# A minibinder for a BolA-like protein from Gammaproteobacteria

Target, the BolA-like protein: MTSDDVKNLLIPAFADATIEVAGEGAKFDISMVSEAFAGKRAVARQQMVYAVLNEQIASGDIHAVTMTLKTPDELG

Starting binder, 73 residues: GSEEEERRHKEEIREQVEFLAQMPGFSKESIQMEVDHLIRNDEELKHYEVEIEEKEPGSREYNIRVRKKKENQ

Predicted starting complex, target first:
Amino acid sequence: MTSDDVKNLLIPAFADATIEVAGEGAKFDISMVSEAFAGKRAVARQQMVYAVLNEQIASGDIHAVTMTLKTPDELG
Amino acid sequence: GSEEEERRHKEEIREQVEFLAQMPGFSKESIQMEVDHLIRNDEELKHYEVEIEEKEPGSREYNIRVRKKKENQ
């Protein structure tokens, strides 16, 4: 599974997001900027992303993910 | 920051660990790394640390300890 595969899974769920994914194999670093995260704590943001990737994690296609999830206002 | 806020933050971190533990593809090491990254990058949660230990070797049951970091003067 590639970083492009991960990105393509996230795009439909976060249509207005800027999404960058790095990594390969089963370990990925995800960086997203989206207004969908507004008003949400970091834990809630991660759970939104994990909900999209749940099947890949269950199958073992994804073993580890680090996430940096911000709103446009938080980019400073 | 009240004791109520601290309790809420600790429970939030604990719930995230438990959420990830239900996902069959994640090892303890992966869960630890992901939660550490989340904590480090959150302005409210960065004051905490978490230790995750298997209750038994190879089990998917975890003891979770969340502690507030020592504050610098």
């Amino acid at each position: 599974m590639t970083s492009d595969d991960v990105k393509n899974l996230l795009i439909p769920a976060f249509a207005d997001a800027t999404i960058e994914v790095a990594g390969e194999g089963a370990k990925f670093d995800i960086s997203m900027v989206s207004e969908a995260f507004a008003g949400k704590r970091a834990v809630a943001r991660q759970q939104m992303v994990y909900a999209v990737l749940n099947e890949q994690i269950a199958s073992g296609d994804i073993h580890a993910v680090t996430m940096t999830l911000k709103t446009p206002d938080e980019l400073g | 920051g009240s004791e109520e806020e601290e309790r809420r933050h600790k429970e939030e971190i604990r719930e995230q660990v438990e959420f990830l533990a239900q996902m069959p593809g994640f090892s303890k090491e992966s869960i630890q790394m992901e939660v550490d990254h989340l904590i480090r990058n959150d302005e409210e949660l960065k004051h905490y640390e978490v230790e995750i230990e298997e209750k038994e070797p190879g089990s998917r049951e975890y003891n979770i300890r969340v502690r507030k970091k020592k504050e610098n003067q």

The site on the target combined a helical surface, bearing Val43, Gln46, Gln47, Tyr50 and Ile57, with a strand running from Ala64 to Lys70. Arg41 and His63 lay in adjoining loops.

In the starting binder, the first helix set Glu12 against target Arg41, Gln16 against the two glutamines, and Phe19 and Leu20 against Tyr50. A loop carrying Met23, Pro24 and Phe26 covered the region around target Ile57, and the second helix ran along the strand.

All structures were computed rather than measured, as was every judgment that a change strengthened, weakened or preserved binding. Each trial was made on, and compared with, the best design so far, called the incumbent. Replacements always refer to binder residues.

## 1. Glu12Asn and Leu20Phe

With Glu12Asn and Leu20Phe, the variant scored far below the starting design. Glu12 had formed a salt bridge with target Arg41 and rested against Val43, while Leu20 had touched target Tyr50. Asparagine is shorter than glutamate and uncharged, and phenylalanine is bulkier than leucine. Either could have been responsible, but the variant could not be placed reliably on the target.

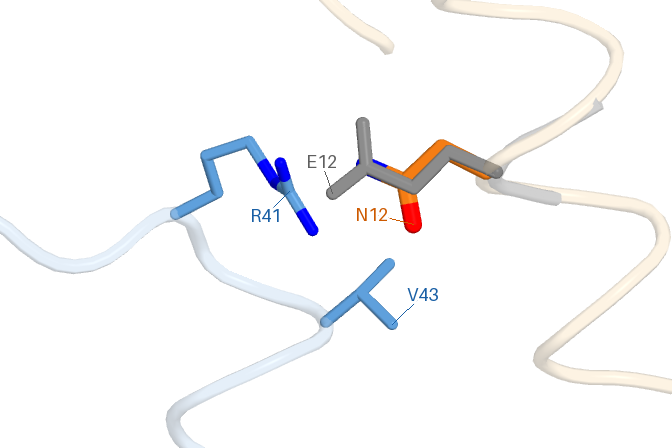
Glu12Asn near target Arg41 and Val43, with the variant overlaid on the earlier pose, the old side chain gray, the new one orange and target residues blue. In every panel, a dashed line is a polar contact in that particular model; the description keeps to bonds found in a majority of the models.

## 2. Glu12Gln and Gln16Ser

Predicted binding was essentially unchanged by Glu12Gln and Gln16Ser, and the starting design remained the incumbent. Gln12 still lay against target Arg41 and Val43, though without the salt bridge. Ser16 kept the contact with target Val43 and the hydrogen bond to Gln46, but lost the bond to Gln47. In this combination, the two lost interactions appeared dispensable.

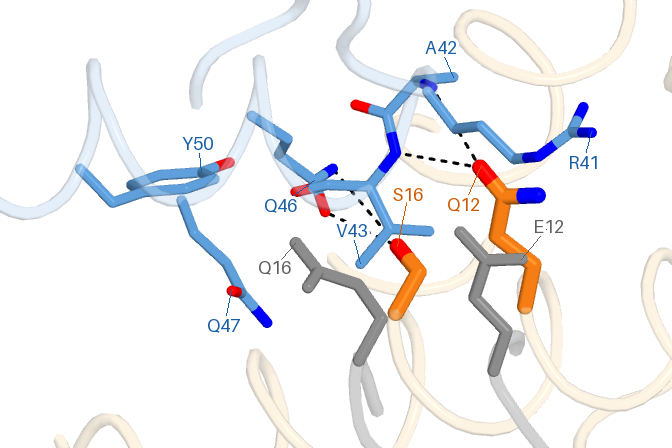
Gln16Ser and Glu12Gln beside target Arg41, Val43, Gln46 and Gln47.

## 3. Leu20Ile and Leu45Phe

Leu20Ile with Leu45Phe reduced predicted binding, and neither was kept. Leu20 had met target Tyr50, whereas Leu45, in a loop, had no persistent partner. Isoleucine branches close to the backbone and may have fitted the helix or the tyrosine less well, but no dependable model of the complex emerged to show this.

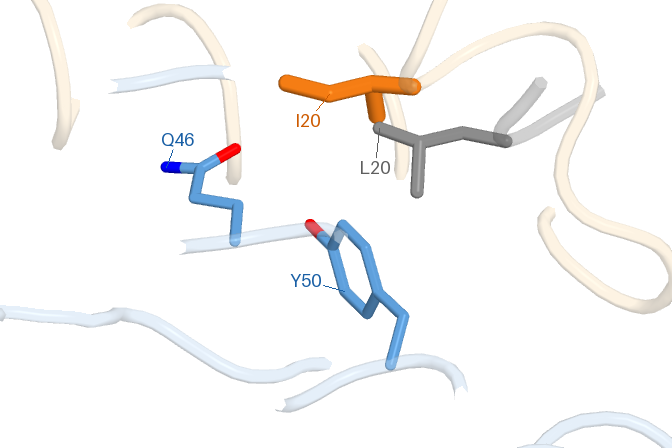
Leu20Ile with target Gln46 and Tyr50.

## 4. Glu34Asp

The single replacement Glu34Asp increased predicted affinity and gave a new incumbent. From the second helix, Glu34 had hydrogen-bonded to target Tyr50 and the backbone of Val65. Asp34, one methylene shorter, kept the bond to Tyr50 and exchanged Val65 for a bond to Gln46. Binder Met33 also gained contact with target Lys27. Since the charge was the same, the benefit may have come from repositioning the carboxylate.

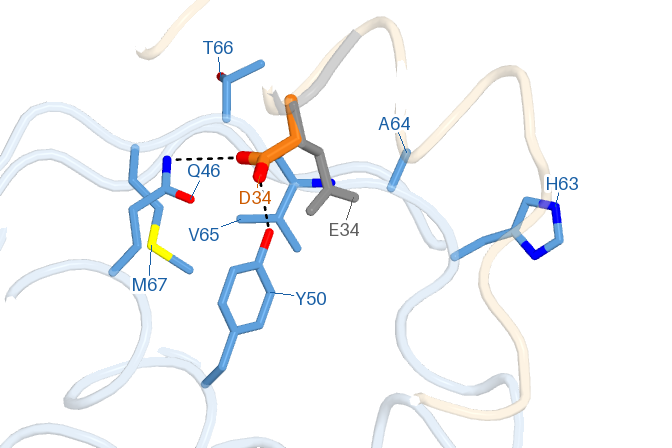
Glu34Asp among target Gln46, Tyr50 and Val65.

## 5. Glu12Phe and Leu38Met

The pair Glu12Phe and Leu38Met was predicted to be severely damaging and was discarded. No reliable binding geometry was found. Phenylalanine put a large nonpolar ring where glutamate had paired with target Arg41, and methionine put a more flexible chain where Leu38, in the second helix, had fitted against target Ala42 and Gln46. Their effects could not be separated.

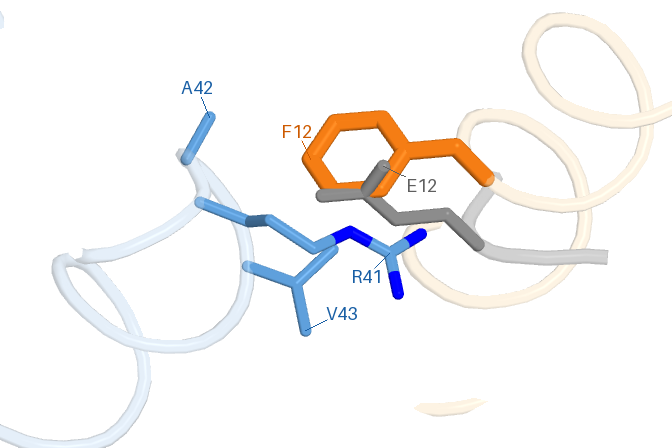
Glu12Phe with target Arg41, Ala42 and Val43.

## 6. Phe19Tyr and Leu45Ala

A variant carrying Phe19Tyr and Leu45Ala scored below the incumbent and was set aside. Tyr19 preserved the ring's contacts with target Gln47 and Tyr50 and added a hydrogen bond to the Gln47 backbone. Ala45, however, lost leucine's glancing contact with target Arg41, and neighboring binder Glu44 lost its salt bridge to that arginine. Disturbance of this binder loop may have outweighed the new bond.

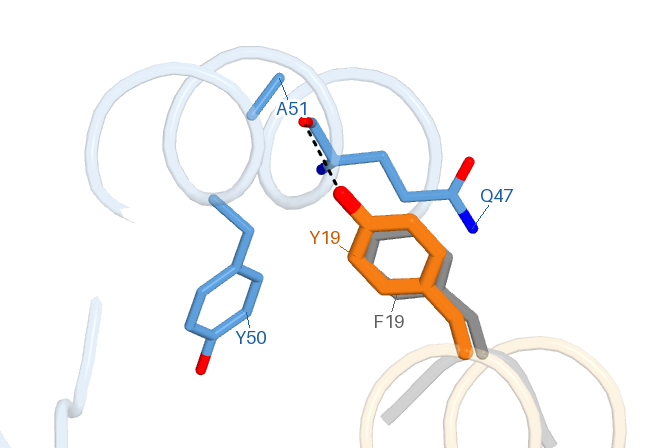
Phe19Tyr beside target Gln47, Tyr50 and Ala51.

## 7. His9Val and Phe19Tyr

His9Val together with Phe19Tyr improved predicted binding, and both were carried forward. His9, in the first helix, had only grazed target Arg41, and Val9 made no lasting contact. Tyr19 lay against target Gln47 and Tyr50 as phenylalanine had, this time without the backbone bond, while binder Met33 lost touch with target Lys27. These contacts did not explain the gain or assign it to either replacement.

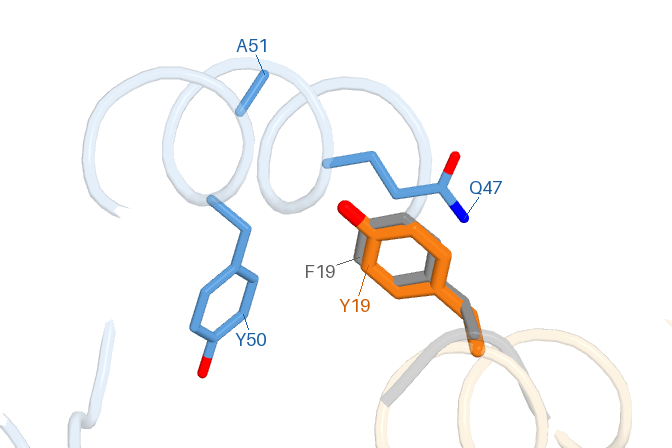
Phe19Tyr with target Gln47, Tyr50 and Ala51.

## 8. Asp34Gln

The Asp34Gln variant was predicted to bind better and became the incumbent. Gln34 gave up the hydrogen bond to target Gln46, kept the one to Tyr50, and reached the strand, where it touched Ala64 and Val65 and bonded to the Val65 backbone. Glutamine has the reach of the original glutamate, but is neutral and can donate as well as accept hydrogen bonds. A plausible reading of all three residues is that approaching the strand paid off with an amide, whereas a charge was better held back from it.

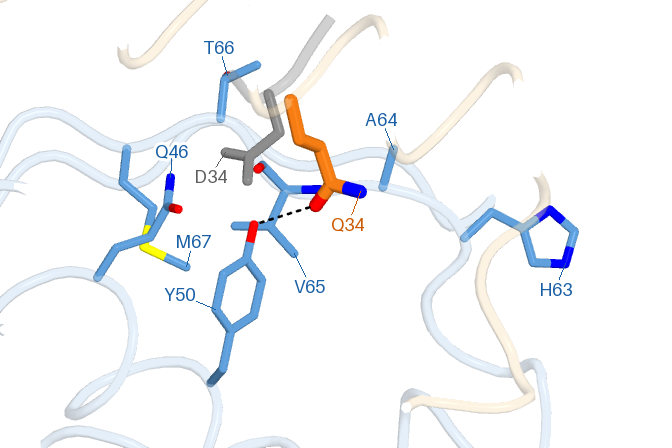
Asp34Gln among target Gln46, Tyr50, Ala64 and Val65.

## 9. Arg8Asn and Phe26Tyr

Predicted affinity decreased sharply with Arg8Asn and Phe26Tyr, so the incumbent stood. Asn8 removed a positive charge from the vicinity of target Arg41, which would ordinarily be favorable. Tyr26 retained the contacts with target Tyr50, Ile57 and His63, but binder Gln34 no longer touched target Ala64. The added hydroxyl may have been poorly accommodated in this largely nonpolar cluster, although the trial did not isolate it.

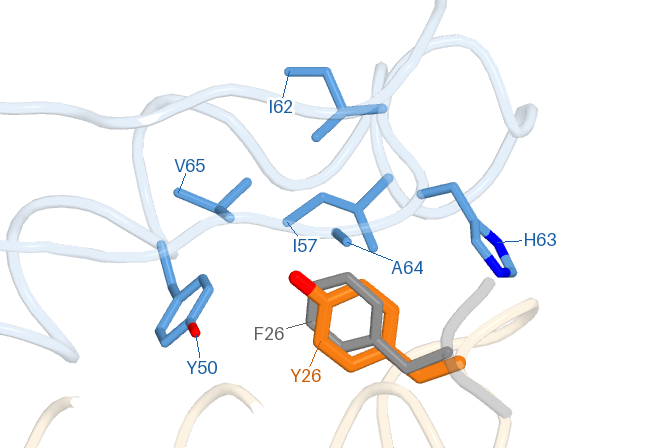
Phe26Tyr among target Tyr50, Ile57, His63 and Ala64.

## 10. Ile39Met and Asn41Gln

Ile39Met and Asn41Gln, both in the second helix, were jointly predicted to be advantageous and were adopted. Neither original residue had made a sustained contact, and Met39 made none either. Binder Gln41, however, settled against target Thr68 and hydrogen-bonded to it and to the Met67 backbone.

Elsewhere, binder Gln16 gained a bond to the backbone of target Val43, binder Leu38 met the same valine, and binder Arg8 was no longer close to target Arg41. The longer amide's reach to the strand is the likeliest explanation, though an indirect contribution from Met39 could not be excluded.

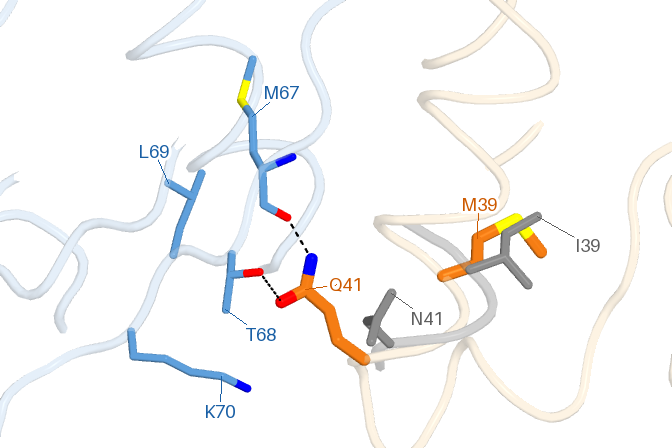
Asn41Gln and Ile39Met with target Met67, Thr68 and Lys70.

## 11. Phe26Met and Gln34Met

Introducing Phe26Met and Gln34Met greatly reduced predicted binding, and both were dropped. The variant's position on the target was uncertain. Met26 lacked the ring that had lain against target Tyr50, Ile57 and His63, and Met34 lacked the amide that had bonded to Tyr50 and Val65. Either loss could have mattered.

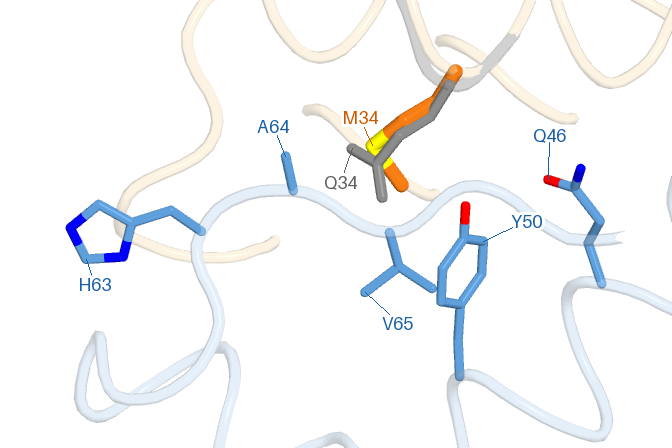
Gln34Met near target Tyr50, Ala64 and Val65.

## 12. Tyr19Phe

The reversion Tyr19Phe scored below the incumbent, so tyrosine stayed. Both rings contacted target Gln47 and Tyr50, but with phenylalanine, binder Gln16 lost its bond to the target Val43 backbone. This trial isolated the hydroxyl as favorable in the current design. Its effect may have been indirect, through the seating of the first helix.

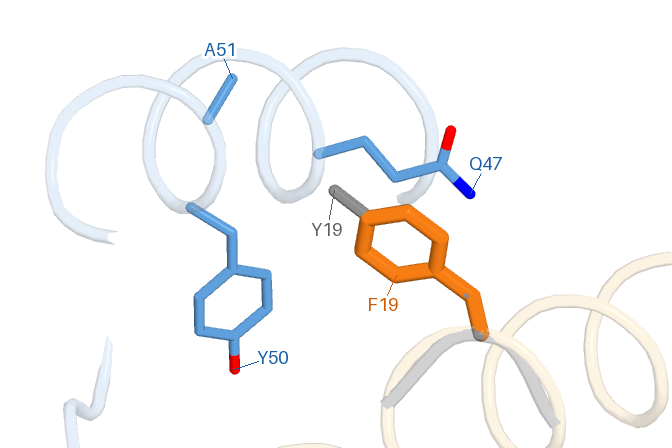
Tyr19Phe beside target Gln47, Tyr50 and Ala51.

## 13. Leu20Phe and Leu45Met

With Leu20Phe and Leu45Met, the design was predicted to bind much worse and was not retained. Phe20 still met target Tyr50, Met45 lay against target Val43, and binder Asp42 gained a salt bridge to target Arg41. Along the binder's first helix, however, Glu12 lost its packing against Arg41 and Val43, Gln16 lost its backbone bond, and Arg8 again approached the like charge of Arg41. The pattern suggested that the larger ring had shifted this helix, though Met45 may have contributed.

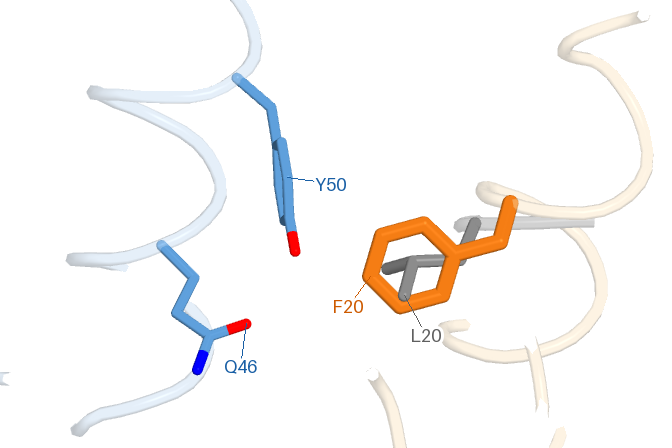
Leu20Phe with target Gln46 and Tyr50.

## 14. Gln16Trp and Phe26Ser

Gln16Trp combined with Phe26Ser caused a large decrease in predicted affinity, leaving the incumbent in place. Trp16 spread over target Val43, Gln46, Gln47 and Tyr50 but made none of glutamine's hydrogen bonds. Ser26 no longer engaged the target. Binder Tyr19 also lost contact with Gln47, and binder Ser30 lost its bond to the target His63 backbone. Broader contact at position 16 apparently could not offset the combined polar and aromatic losses.

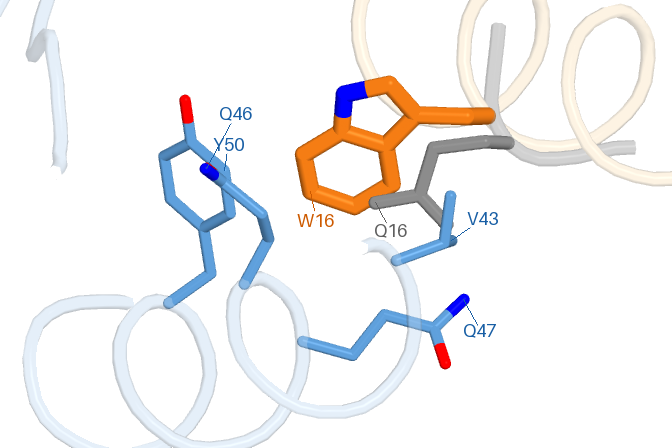
Gln16Trp among target Val43, Gln46, Gln47 and Tyr50.

## 15. Gln16Asn and Met23Ile

The variant with Gln16Asn and Met23Ile scored far below the incumbent and was rejected. Asn16 still touched target Val43 and bonded to Gln46, but lacked the bonds to Gln47 and the Val43 backbone. Ile23, like methionine, contacted target Tyr50 and Ile57. Lost reach at position 16 may have mattered, yet the still shorter serine had been tolerated in an earlier background, so the branched shape of Ile23 was also a candidate.

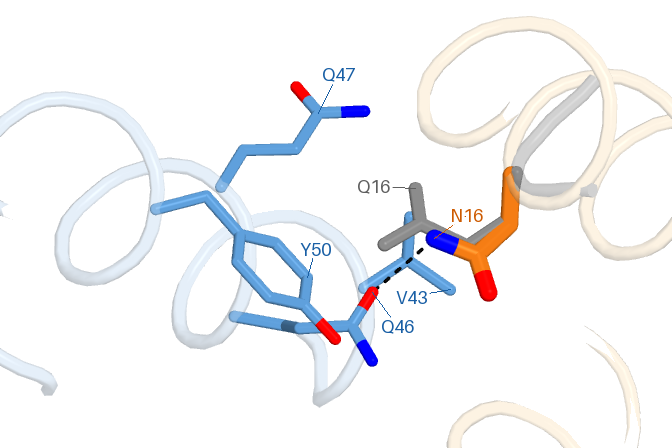
Gln16Asn beside target Val43, Gln46 and Gln47.

## 16. Leu20Ile and Pro24Phe

Leu20Ile and Pro24Phe were together predicted to be strongly damaging, and neither was adopted. Ile20 remained on target Tyr50. Pro24 had touched target Ala58, whereas Phe24 contacted Tyr50, Ile57 and His63, the partners of binder Phe26. Binder Asp42 gained interactions with target Arg41 and Val43, but Glu12 lost its packing there and Gln16 its backbone bond. Removing proline's constraint, or changing the branching at position 20, may have reseated the binder.

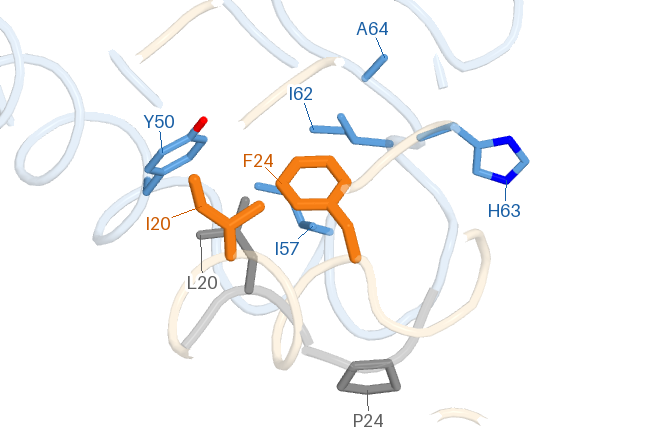
Pro24Phe and Leu20Ile near target Tyr50, Ile57 and His63, with the old binder overlaid on the new pose.

## 17. Glu12Arg and Met23Ser

Predicted binding was much reduced by Glu12Arg and Met23Ser, and the incumbent was kept. Modelling gave no trustworthy arrangement of the complex. Arg12 would be expected to repel target Arg41, and serine offered little nonpolar surface to replace methionine against target Tyr50 and Ile57.

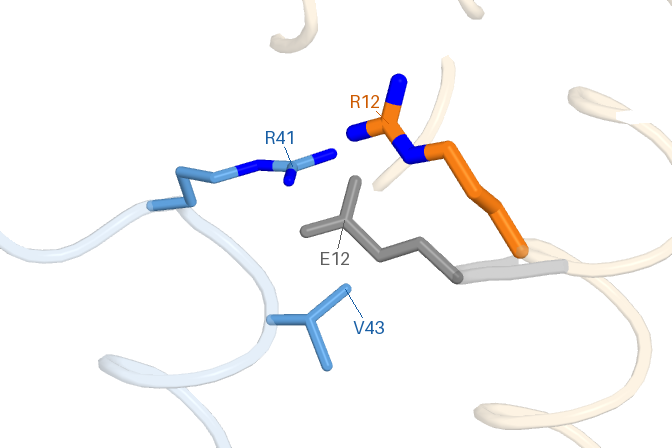
Glu12Arg with target Arg41 and Val43.

## 18. Glu12Lys and Leu20Arg

The design bearing Glu12Lys and Leu20Arg was predicted to bind far worse and was discarded. It too lacked a well-defined binding mode. Lysine reversed the charge facing target Arg41, while arginine brought a charge to leucine's nonpolar contact with target Tyr50. Both were plausible causes.

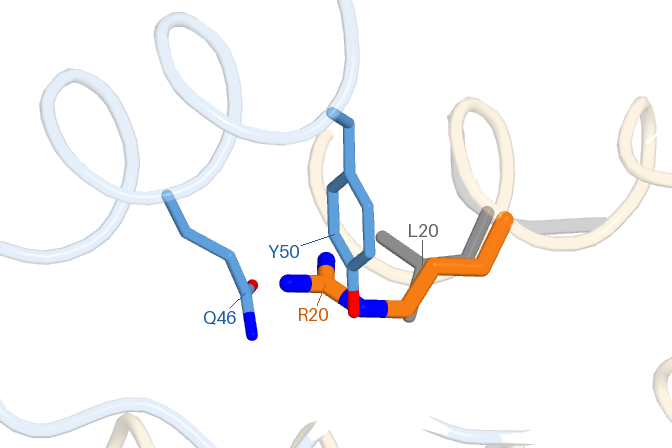
Leu20Arg near target Gln46 and Tyr50, with the variant overlaid on the earlier pose.

## The final design

The best design was the incumbent from trial 10: GSEEEERRVKEEIREQVEYLAQMPGFSKESIQMQVDHLMRQDEELKHYEVEIEEKEPGSREYNIRVRKKKENQ

It carried His9Val, Phe19Tyr, Glu34Gln (by way of aspartate), Ile39Met and Asn41Gln. It scored far above the starting design, and its interface was predicted with confidence.

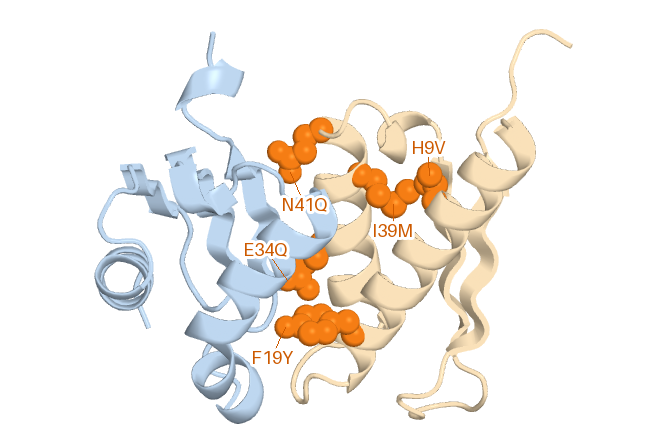
The final complex, with the target pale blue, the binder pale orange and side chains that differ from the start as orange spheres.

## What the target wants from a binder

The predictions favored a nonpolar cluster around target Tyr50 and Ile57, supplied by binder Tyr19, Leu20, Met23 and Phe26, with Pro24 beside target Ala58. Tyrosine was preferred to phenylalanine at position 19.

Beside this cluster, they favored long, neutral amides able to reach the target's backbone: binder Gln16 to Val43, Gln34 to Val65 and Gln41 to Met67. The evidence was most direct at position 34, where single replacements favored aspartate over glutamate and then glutamine over aspartate. Binder Ser30, His37 and Leu38 completed the second helix's contact face. Acidic Glu12 and Glu44 paired with target Arg41, although glutamine was tolerated at position 12 in an early variant.

The predictions argued against a positive charge, an aromatic ring or asparagine at position 12, tryptophan or asparagine at 16, and added bulk, branching near the backbone or charge at 20. They also disfavored the variants that altered loop residues 23, 24, 26 or 45. These cautions all came from paired replacements, so they apply most firmly to the combinations tried.